Side-chain substitutions in a nanobody modelled against a Nitrospira multidrug transporter

The starting design was a nanobody that lay with its CDR3 loop along the C-terminal strand of the target, a sequence from a Nitrospira sp. multidrug transporter that may represent a single domain. All structures and outcomes described here were computed, and no affinity was measured.

Target sequence: MPKNIVVLIREDPQKSHRASEAIRIALGLSTGPNPLKIILIGHAKYLVTEEAYDLPDGEMLEKYLPVIQNLNIPVLLDREFQEKMSYDSEFSLQKLSNVEMAGIVADADRVLVF

Starting nanobody: QVQLQESGGGLVQAGGSLRLSCAVSGSILSIGGVDWYRQAPGKQRELVASLTDDGGTNYADSVKGRFTITRDNAKNTVYLQMNSLKPEDTAVYYCHALISLISSPGIDEYYWGQGTQVTVSS

Folding the sequences together gives this model.
């Protein structure tokens, strides 16, 4: 029976390679039988902006982000973080409240946090 | 392997108190955020209390002022103090903890405990 997997990214891709590494790991997981969702918290949301390829790991992200877009992997954003960002509309984006996020996390079979 | 074990449940009269414990064992580096959920018969699992990595707390409206979540990092244990218990608090209570494994630094994962029954009689 397939397992629901959540990859939650809270590291800032401007300051850490872990947020970009989480993307690579999420894509690896997406090739299996299990449904996958990606949650982006705070500054992790830079990964899905129009300027994502200008991030320090932009070269790696150019390989992986288009695949996330083409597979329509759900990308869930926290609504509580105050910021102005130009999101890339090629992603399947959904903004969620803290309560909705808690529900998604509680319903998942695996939750990996970066 | 990581194991979360709840304890402290039982039968209590309305108005009474219980303290639940969630003990984490295994080759762990640290415990991050911890949540308590509950599930009454025929209902979906619902969030009751949250304790974040930085010590922030949140509570469901139905338990605010009556329940308190705390942790003891030296013992790898999280607690839920439940005061002024009501029959509608009857449920299986589960801990849900973010665990950093020694074997997998940099990747944390949430784990569930097995649950402990709380029954509040009128």
């Amino acid at each position: 029976m397939p397992k629901n997997i959540v990859v939650l990214i809270r590291e800032d891709p401007q300051k850490s390679h872990r947020a970009s590494e989480a993307i690579r790991i999420a894509l690896g997981l997406s090739t299996g039988p299990n449904p996958l969702k990606i949650i982006l918290i705070g500054h992790a949301k830079y990964l899905v902006t129009e300027e994502a390829y200008d991030l320090p790991d932009g070269e790696m992200l150019e390989k992986y982000l288009p695949v996330i877009q083409n597979l329509n992997i759900p990308v869930l954003l926290d609504r509580e973080f105050q910021e102005k960002m130009s999101y890339d509309s090629e992603f399947s984006l959904q903004k969620l409240s803290n309560v909705e996020m808690a529900g998604i996390v509680a319903d998942a079979d695996r939750v990996l946090v970066f | 392997q990581v194991q979360l074990q709840e304890s402290g449940g039982g039968l209590v009269q309305a108005g009474g108190s219980l303290r639940l414990s969630c003990a984490v064992s295994g080759s762990i580096l640290s415990i991050g955020g911890v949540d308590w959920y509950r599930q009454a018969p025929g209902k979906q699992r619902e969030l009751v209390a949250s304790l974040t990595d930085d010590g922030g707390t949140n509570y469901a409206d139905s338990v605010k002022g009556r329940f308190t979540i705390t942790r003891d990092n030296a013992k790898n244990t999280v607690y839920l103090q439940m005061n002024s218990l009501k029959p509608e608090d009857t449920a299986v209570y589960y801990c849900h903890a973010l665990i950093s494994l020694i074997s997998s630094p940099g990747i944390d994962e949430y784990y569930w405990g097995q649950g402990t029954q709380v029954t509040v009689s009128s």

Residues are numbered sequentially along each chain, without an antibody numbering scheme. The binder's D108 and Y110 formed backbone-to-backbone hydrogen bonds with target V113 and V111, respectively, as neighboring strands do in a sheet. D108 also formed a salt bridge with target R10, in a loop, and binder E109 formed one with target R110 while resting against it and target L112. Among the hydrophobic contacts, binder L98 met target V113, binder I107 met target L112 and F114, and binder Y110 covered target V105, V111 and V113. The framework residues Y37 and W112 leaned on target A106, in a helix.

Every substitution was made in the binder. Each variant was built from, and compared with, the best design up to that point, called the reference.

1. When the binder took on G106->A, E109->G and Y110->W, all in CDR3, its predicted engagement with the target was severely impaired. No reliable pose emerged. Glycine could not supply the salt bridge to target R110, and tryptophan may have been too bulky for the valines beneath binder Y110, but the effects could not be separated.

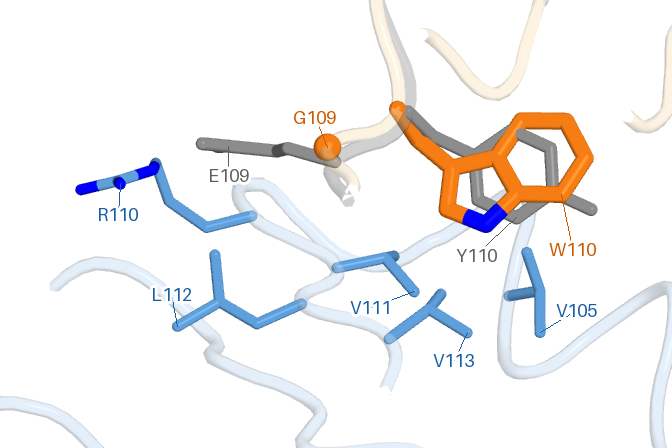
Y110->W and E109->G, laid onto the earlier pose beside target V105 and R110 to V113, with old side chains in gray, new ones in orange and target residues in blue. Throughout, dashed lines are the polar contacts of just the one model drawn; the text counts only contacts that most of the models share.

2. The variant carrying L98->W, E109->Q and Y110->I was predicted to bind less tightly than the reference. Its placement was uncertain. Glutamine lacked the charge that had paired with target R110, while the other substitutions reshaped the hydrophobic surface over target V113.

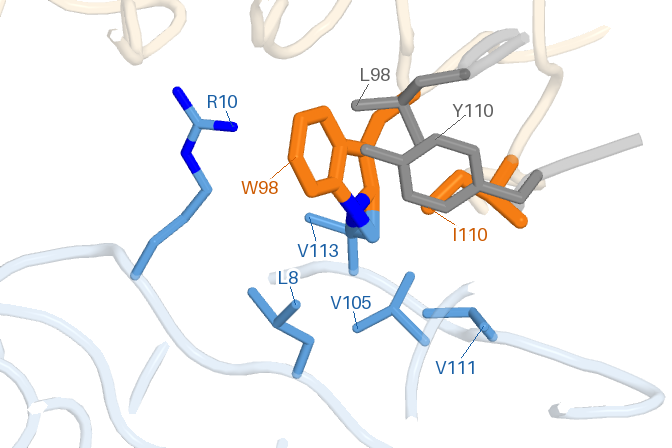
L98->W and Y110->I with target R10, V105, V111 and V113.

3. After G106->M and E109->Q, the binder was expected to hold the target far more loosely. Binder G106 had only grazed target R18, V113 and F114, so the lost charge opposite target R110 seemed the likelier cause. Without a dependable pose, however, crowding by methionine could not be excluded.

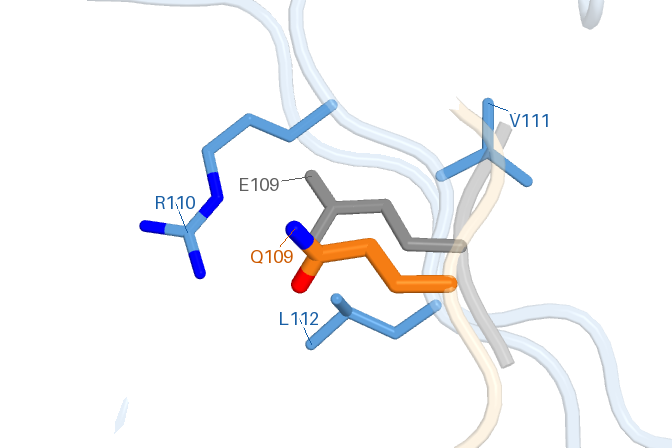
E109->Q with target R110, V111 and L112.

4. G106->E alone was computed to be favorable, and this variant became the reference. Glancing contacts gave way to a hydrogen bond from the backbone of binder E106 to target R18, and framework R45 came to rest on target A106. Replacing a flexible glycine may have steadied the loop. An acid also plausibly suited this arginine-rich surface, although E106 showed no salt bridge.

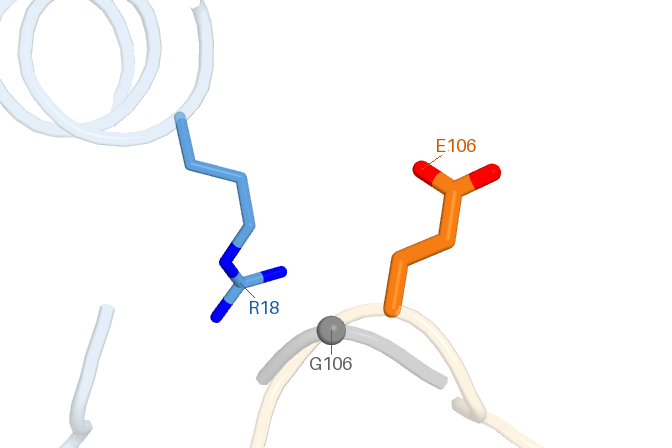
G106->E with target R18.

5. With D108->M, the binder's engagement was predicted to be greatly weakened. In the reference, D108 no longer bridged to target R10, and methionine preserved its backbone bond to target V113. The losses lay next door: binder I107 left target L112 and F114, and binder E109 stopped packing against target R110. The longer side chain had apparently disturbed the loop, and a new salt bridge from binder D53 to target R10 did not compensate.

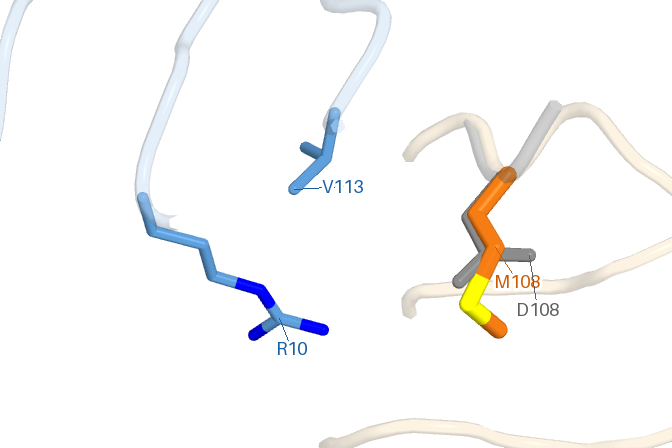
D108->M with target R10 and V113.

6. The D53->E variant, altered in CDR2, was predicted to bind about as tightly as the reference, which was retained. Aspartate had scarcely reached target R10, whereas the longer glutamate formed a salt bridge with it. Binder E109 meanwhile lost its packing on target R110, which may have offset the gain.

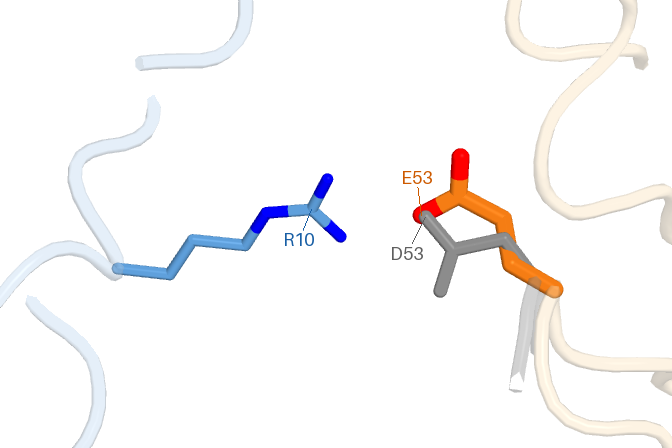
D53->E with target R10.

7. After L98->N and Y110->L, the modelled hold on the target was much looser, and no convincing pose was found. Both original residues had covered target V113, and Y110 had also covered target V111. A polar amide and a smaller, nonaromatic side chain probably shielded these valines poorly.

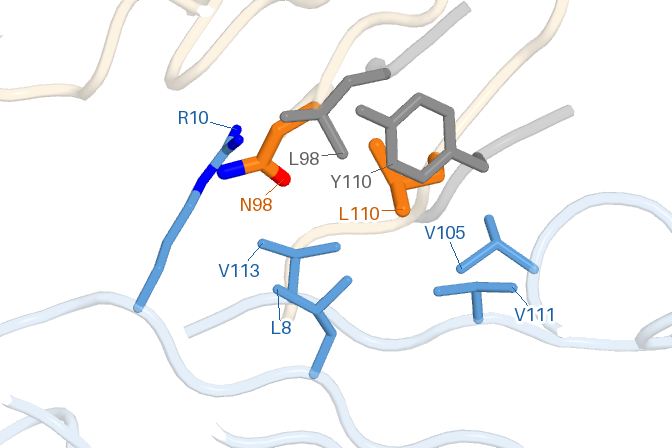
Y110->L and L98->N with target R10, V105, V111 and V113.

8. L98->M with E109->L was computed to be strongly unfavorable. The complex could not be placed with confidence. Methionine remained a hydrophobic partner for target V113, whereas leucine could not pair with the charge of target R110, making E109->L the more suspect change.

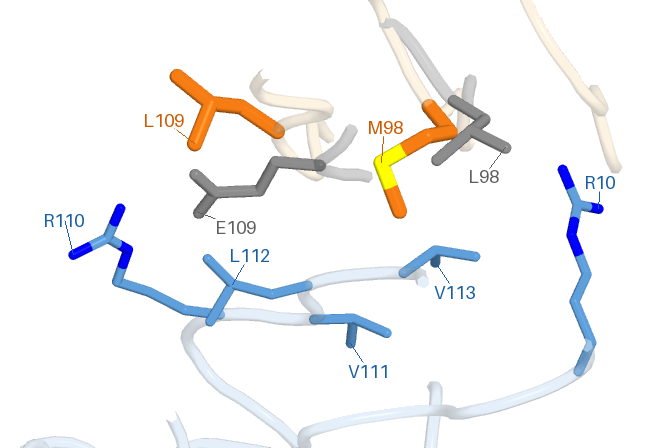
E109->L and L98->M, laid onto the earlier pose, with target R10 and R110 to V113.

9. Once the binder took on E106->N and D108->M, its expected engagement fell sharply, leaving no trustworthy pose. The original residues had been bonded through their backbones to target R18 and V113, respectively. D108->M had been damaging alone, so little could be inferred about asparagine.

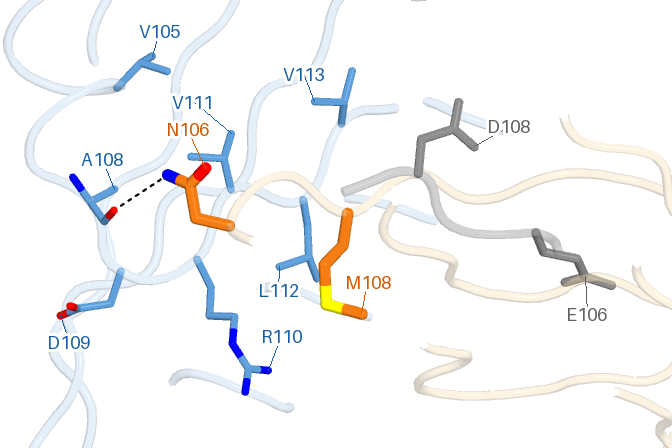
D108->M and E106->N with target V105 and A108 to V113.

10. The variant combining E106->W, E109->Q and Y110->L was predicted to bind far less tightly. It removed the acids near target R18 and R110, along with the ring over target V111 and V113. The pose was unresolved, and no single substitution could be blamed.

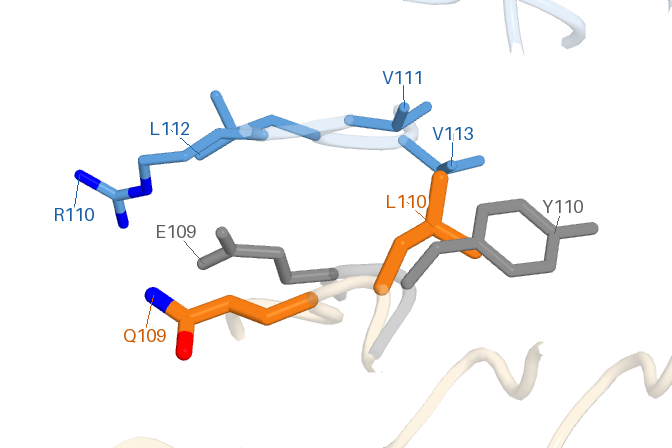
Y110->L and E109->Q, laid onto the earlier pose, with target R110 to V113.

11. After E109->D alone, the binder was modelled as holding on far more loosely, with no reliable pose. Aspartate kept the charge but was shorter by a methylene group. Charge alone was therefore insufficient, and glutamate's reach was probably needed to pair with target R110.

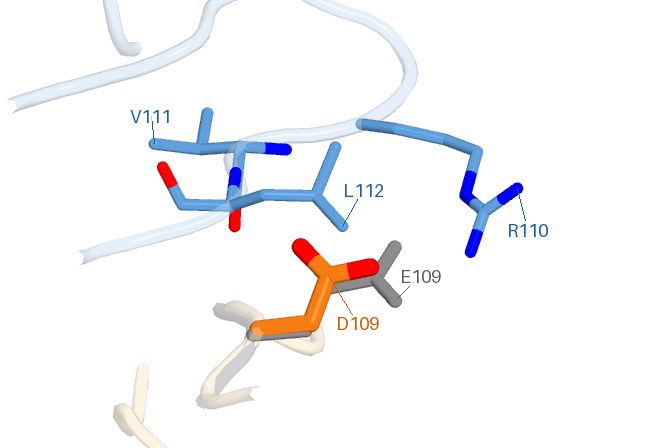
E109->D, laid onto the earlier pose, with target R110, V111 and L112.

12. L98->D, D108->V and E109->Q together were strongly unfavorable in the prediction. No credible pose showed which mattered most. They put a charge where leucine had met target V113, branched the residue bonded to that valine's backbone, and neutralized the partner of target R110.

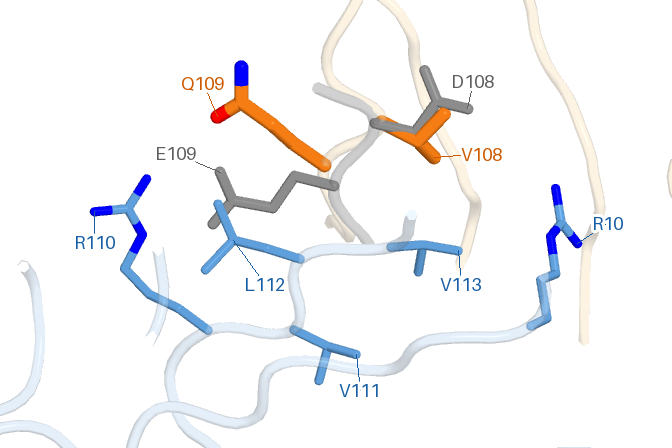
D108->V and E109->Q with target R10 and R110 to V113, laid onto the earlier pose.

13. When the binder took on D53->E, I107->F and D108->G, its predicted engagement was enhanced, and all three were carried forward. Binder E53 bridged to target R10, F107 lay against target L112 and F114 as isoleucine had, and G108 kept the backbone bond to target V113. Binder H96 and Y110 gained packing on target V105, and binder R45 bonded to the backbone of target A106, although binder E109 lost packing on target R110. Since D53->E alone had been neutral, the broader ring or the more flexible glycine may have improved the fit, but neither was tested in isolation.

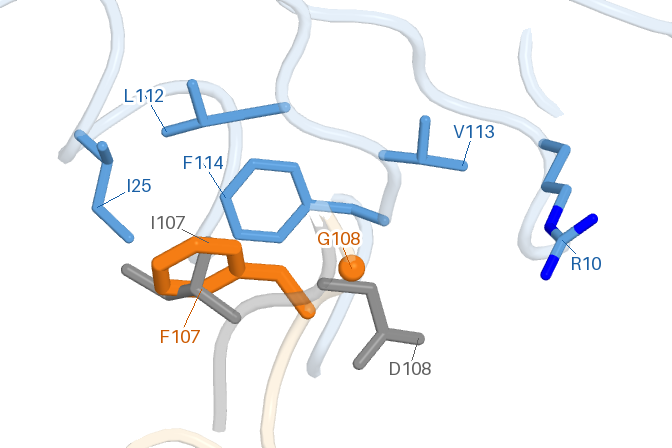
I107->F and D108->G with target R10, I25, L112, V113 and F114.

14. The variant with L29->R and G108->D was predicted to bind more tightly still and became the reference. Position 29, in CDR1, made no lasting target contact before or after, and the restored aspartate kept the backbone bond to target V113. Framework R45 and W112 lost hydrogen bonds to the backbone of target A106. The contacts did not explain the improvement.

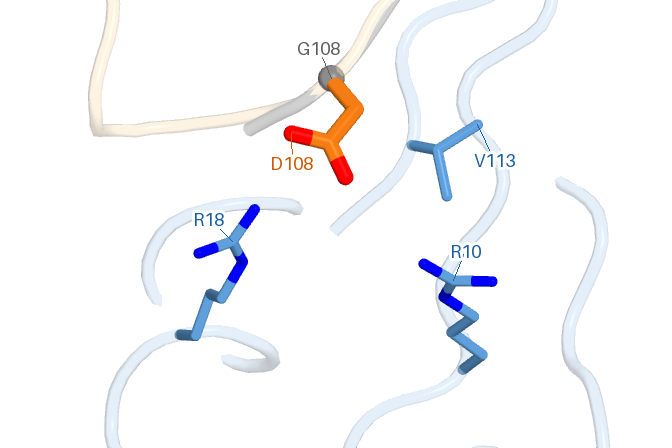
G108->D with target R10, R18 and V113.

15. After T52->K, E106->H and F107->I, the binder was expected to hold on more loosely. Position 52, in CDR2, remained without steady contact, and histidine preserved the backbone bond to target R18. Isoleucine kept target F114 but lost target L112, while framework L47 gained contact with target A102. Reduced hydrophobic coverage or a more positive charge near the target's arginines could each have contributed.

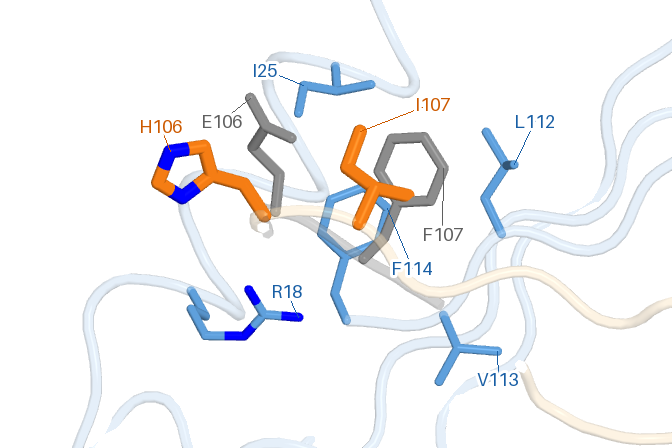
F107->I and E106->H with target R18, I25, L112, V113 and F114.

16. P105->S, E109->N and Y110->H were computed to be highly unfavorable together, and the pose became uncertain. Binder P105 had only brushed target R18, though it may have stiffened the loop. Asparagine forfeited the salt bridge to target R110, and histidine offered the target's valines a smaller, more polar ring.

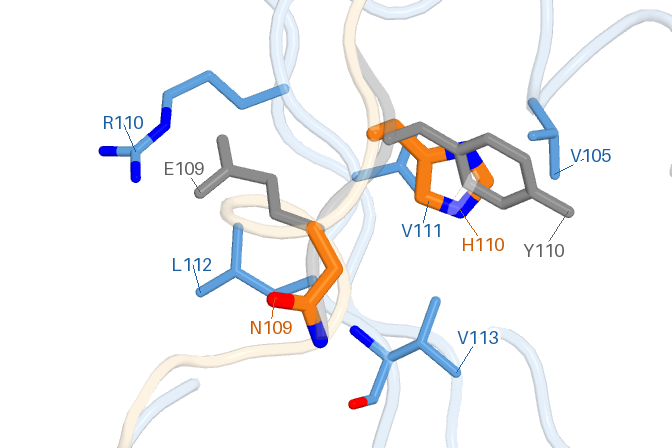
Y110->H and E109->N, laid onto the earlier pose, with target V105 and R110 to V113.

17. With D108->G and Y110->T, predicted engagement was severely impaired. The backbone bonds to target V111 and V113 persisted, but threonine packed only against V111, losing target V105 and V113. Because glycine at binder position 108 had been tolerated in an earlier reference, the missing tyrosine ring was the more probable cause.

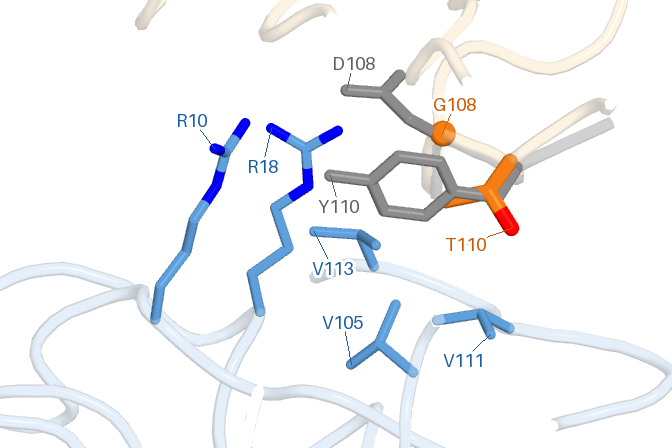
D108->G and Y110->T with target R10, R18, V105, V111 and V113.

18. The variant carrying E109->R and Y110->R was predicted to bind far less tightly and yielded no dependable pose. The first arginine would have faced a like charge at target R110, and the second would have brought a charge onto the valine patch.

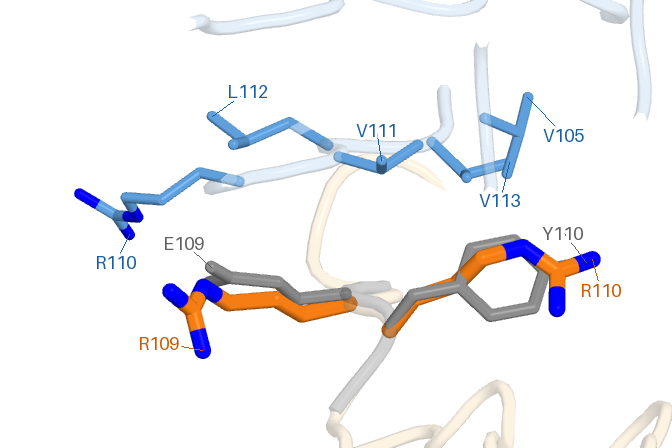
E109->R and Y110->R, laid onto the earlier pose, with target V105 and R110 to V113.

The best design overall was variant 14, which differed from the start by L29->R, D53->E, G106->E and I107->F. It was predicted to bind far better than the starting nanobody, although confidence in its interface was only moderate.

Final nanobody: QVQLQESGGGLVQAGGSLRLSCAVSGSIRSIGGVDWYRQAPGKQRELVASLTEDGGTNYADSVKGRFTITRDNAKNTVYLQMNSLKPEDTAVYYCHALISLISSPEFDEYYWGQGTQVTVSS

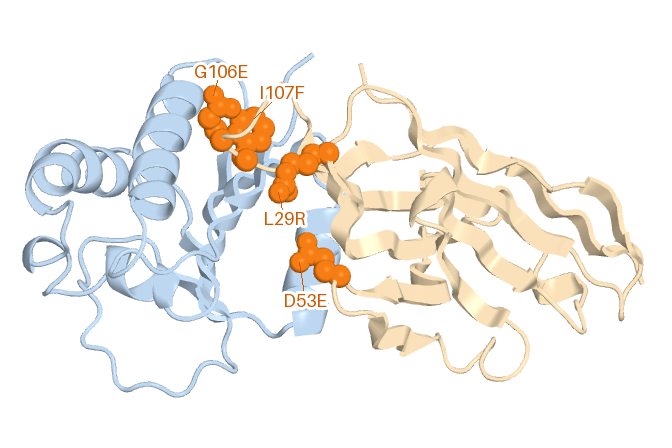
The whole final complex, with the target in pale blue, the binder in pale orange and side chains that differ from the start as orange spheres.

Overall, the predictions favored a CDR3 that paired through binder positions 108 and 110 with the backbone of target V113 and V111, supported by well-fitted side chains. They favored glutamate at binder position 109, opposite target R110, where even aspartate fared badly. They also favored tyrosine at 110 and leucine at 98 over the target's valines, and phenylalanine at 107 against target L112 and F114, although this evidence came from combined substitutions. Binder H96, Y37 and W112 completed the contact with the target helix at V105 and A106.

Near the target's other arginines, glutamate was preferred to glycine at binder position 106, while glutamate at 53 reached target R10 without a predicted benefit of its own. Binder position 108 accommodated aspartate or glycine. The changes to avoid, on these predictions, were methionine at 108, any shortening, neutralization or reversal of the acid at 109, and small or polar replacements for the residues covering the target's valines.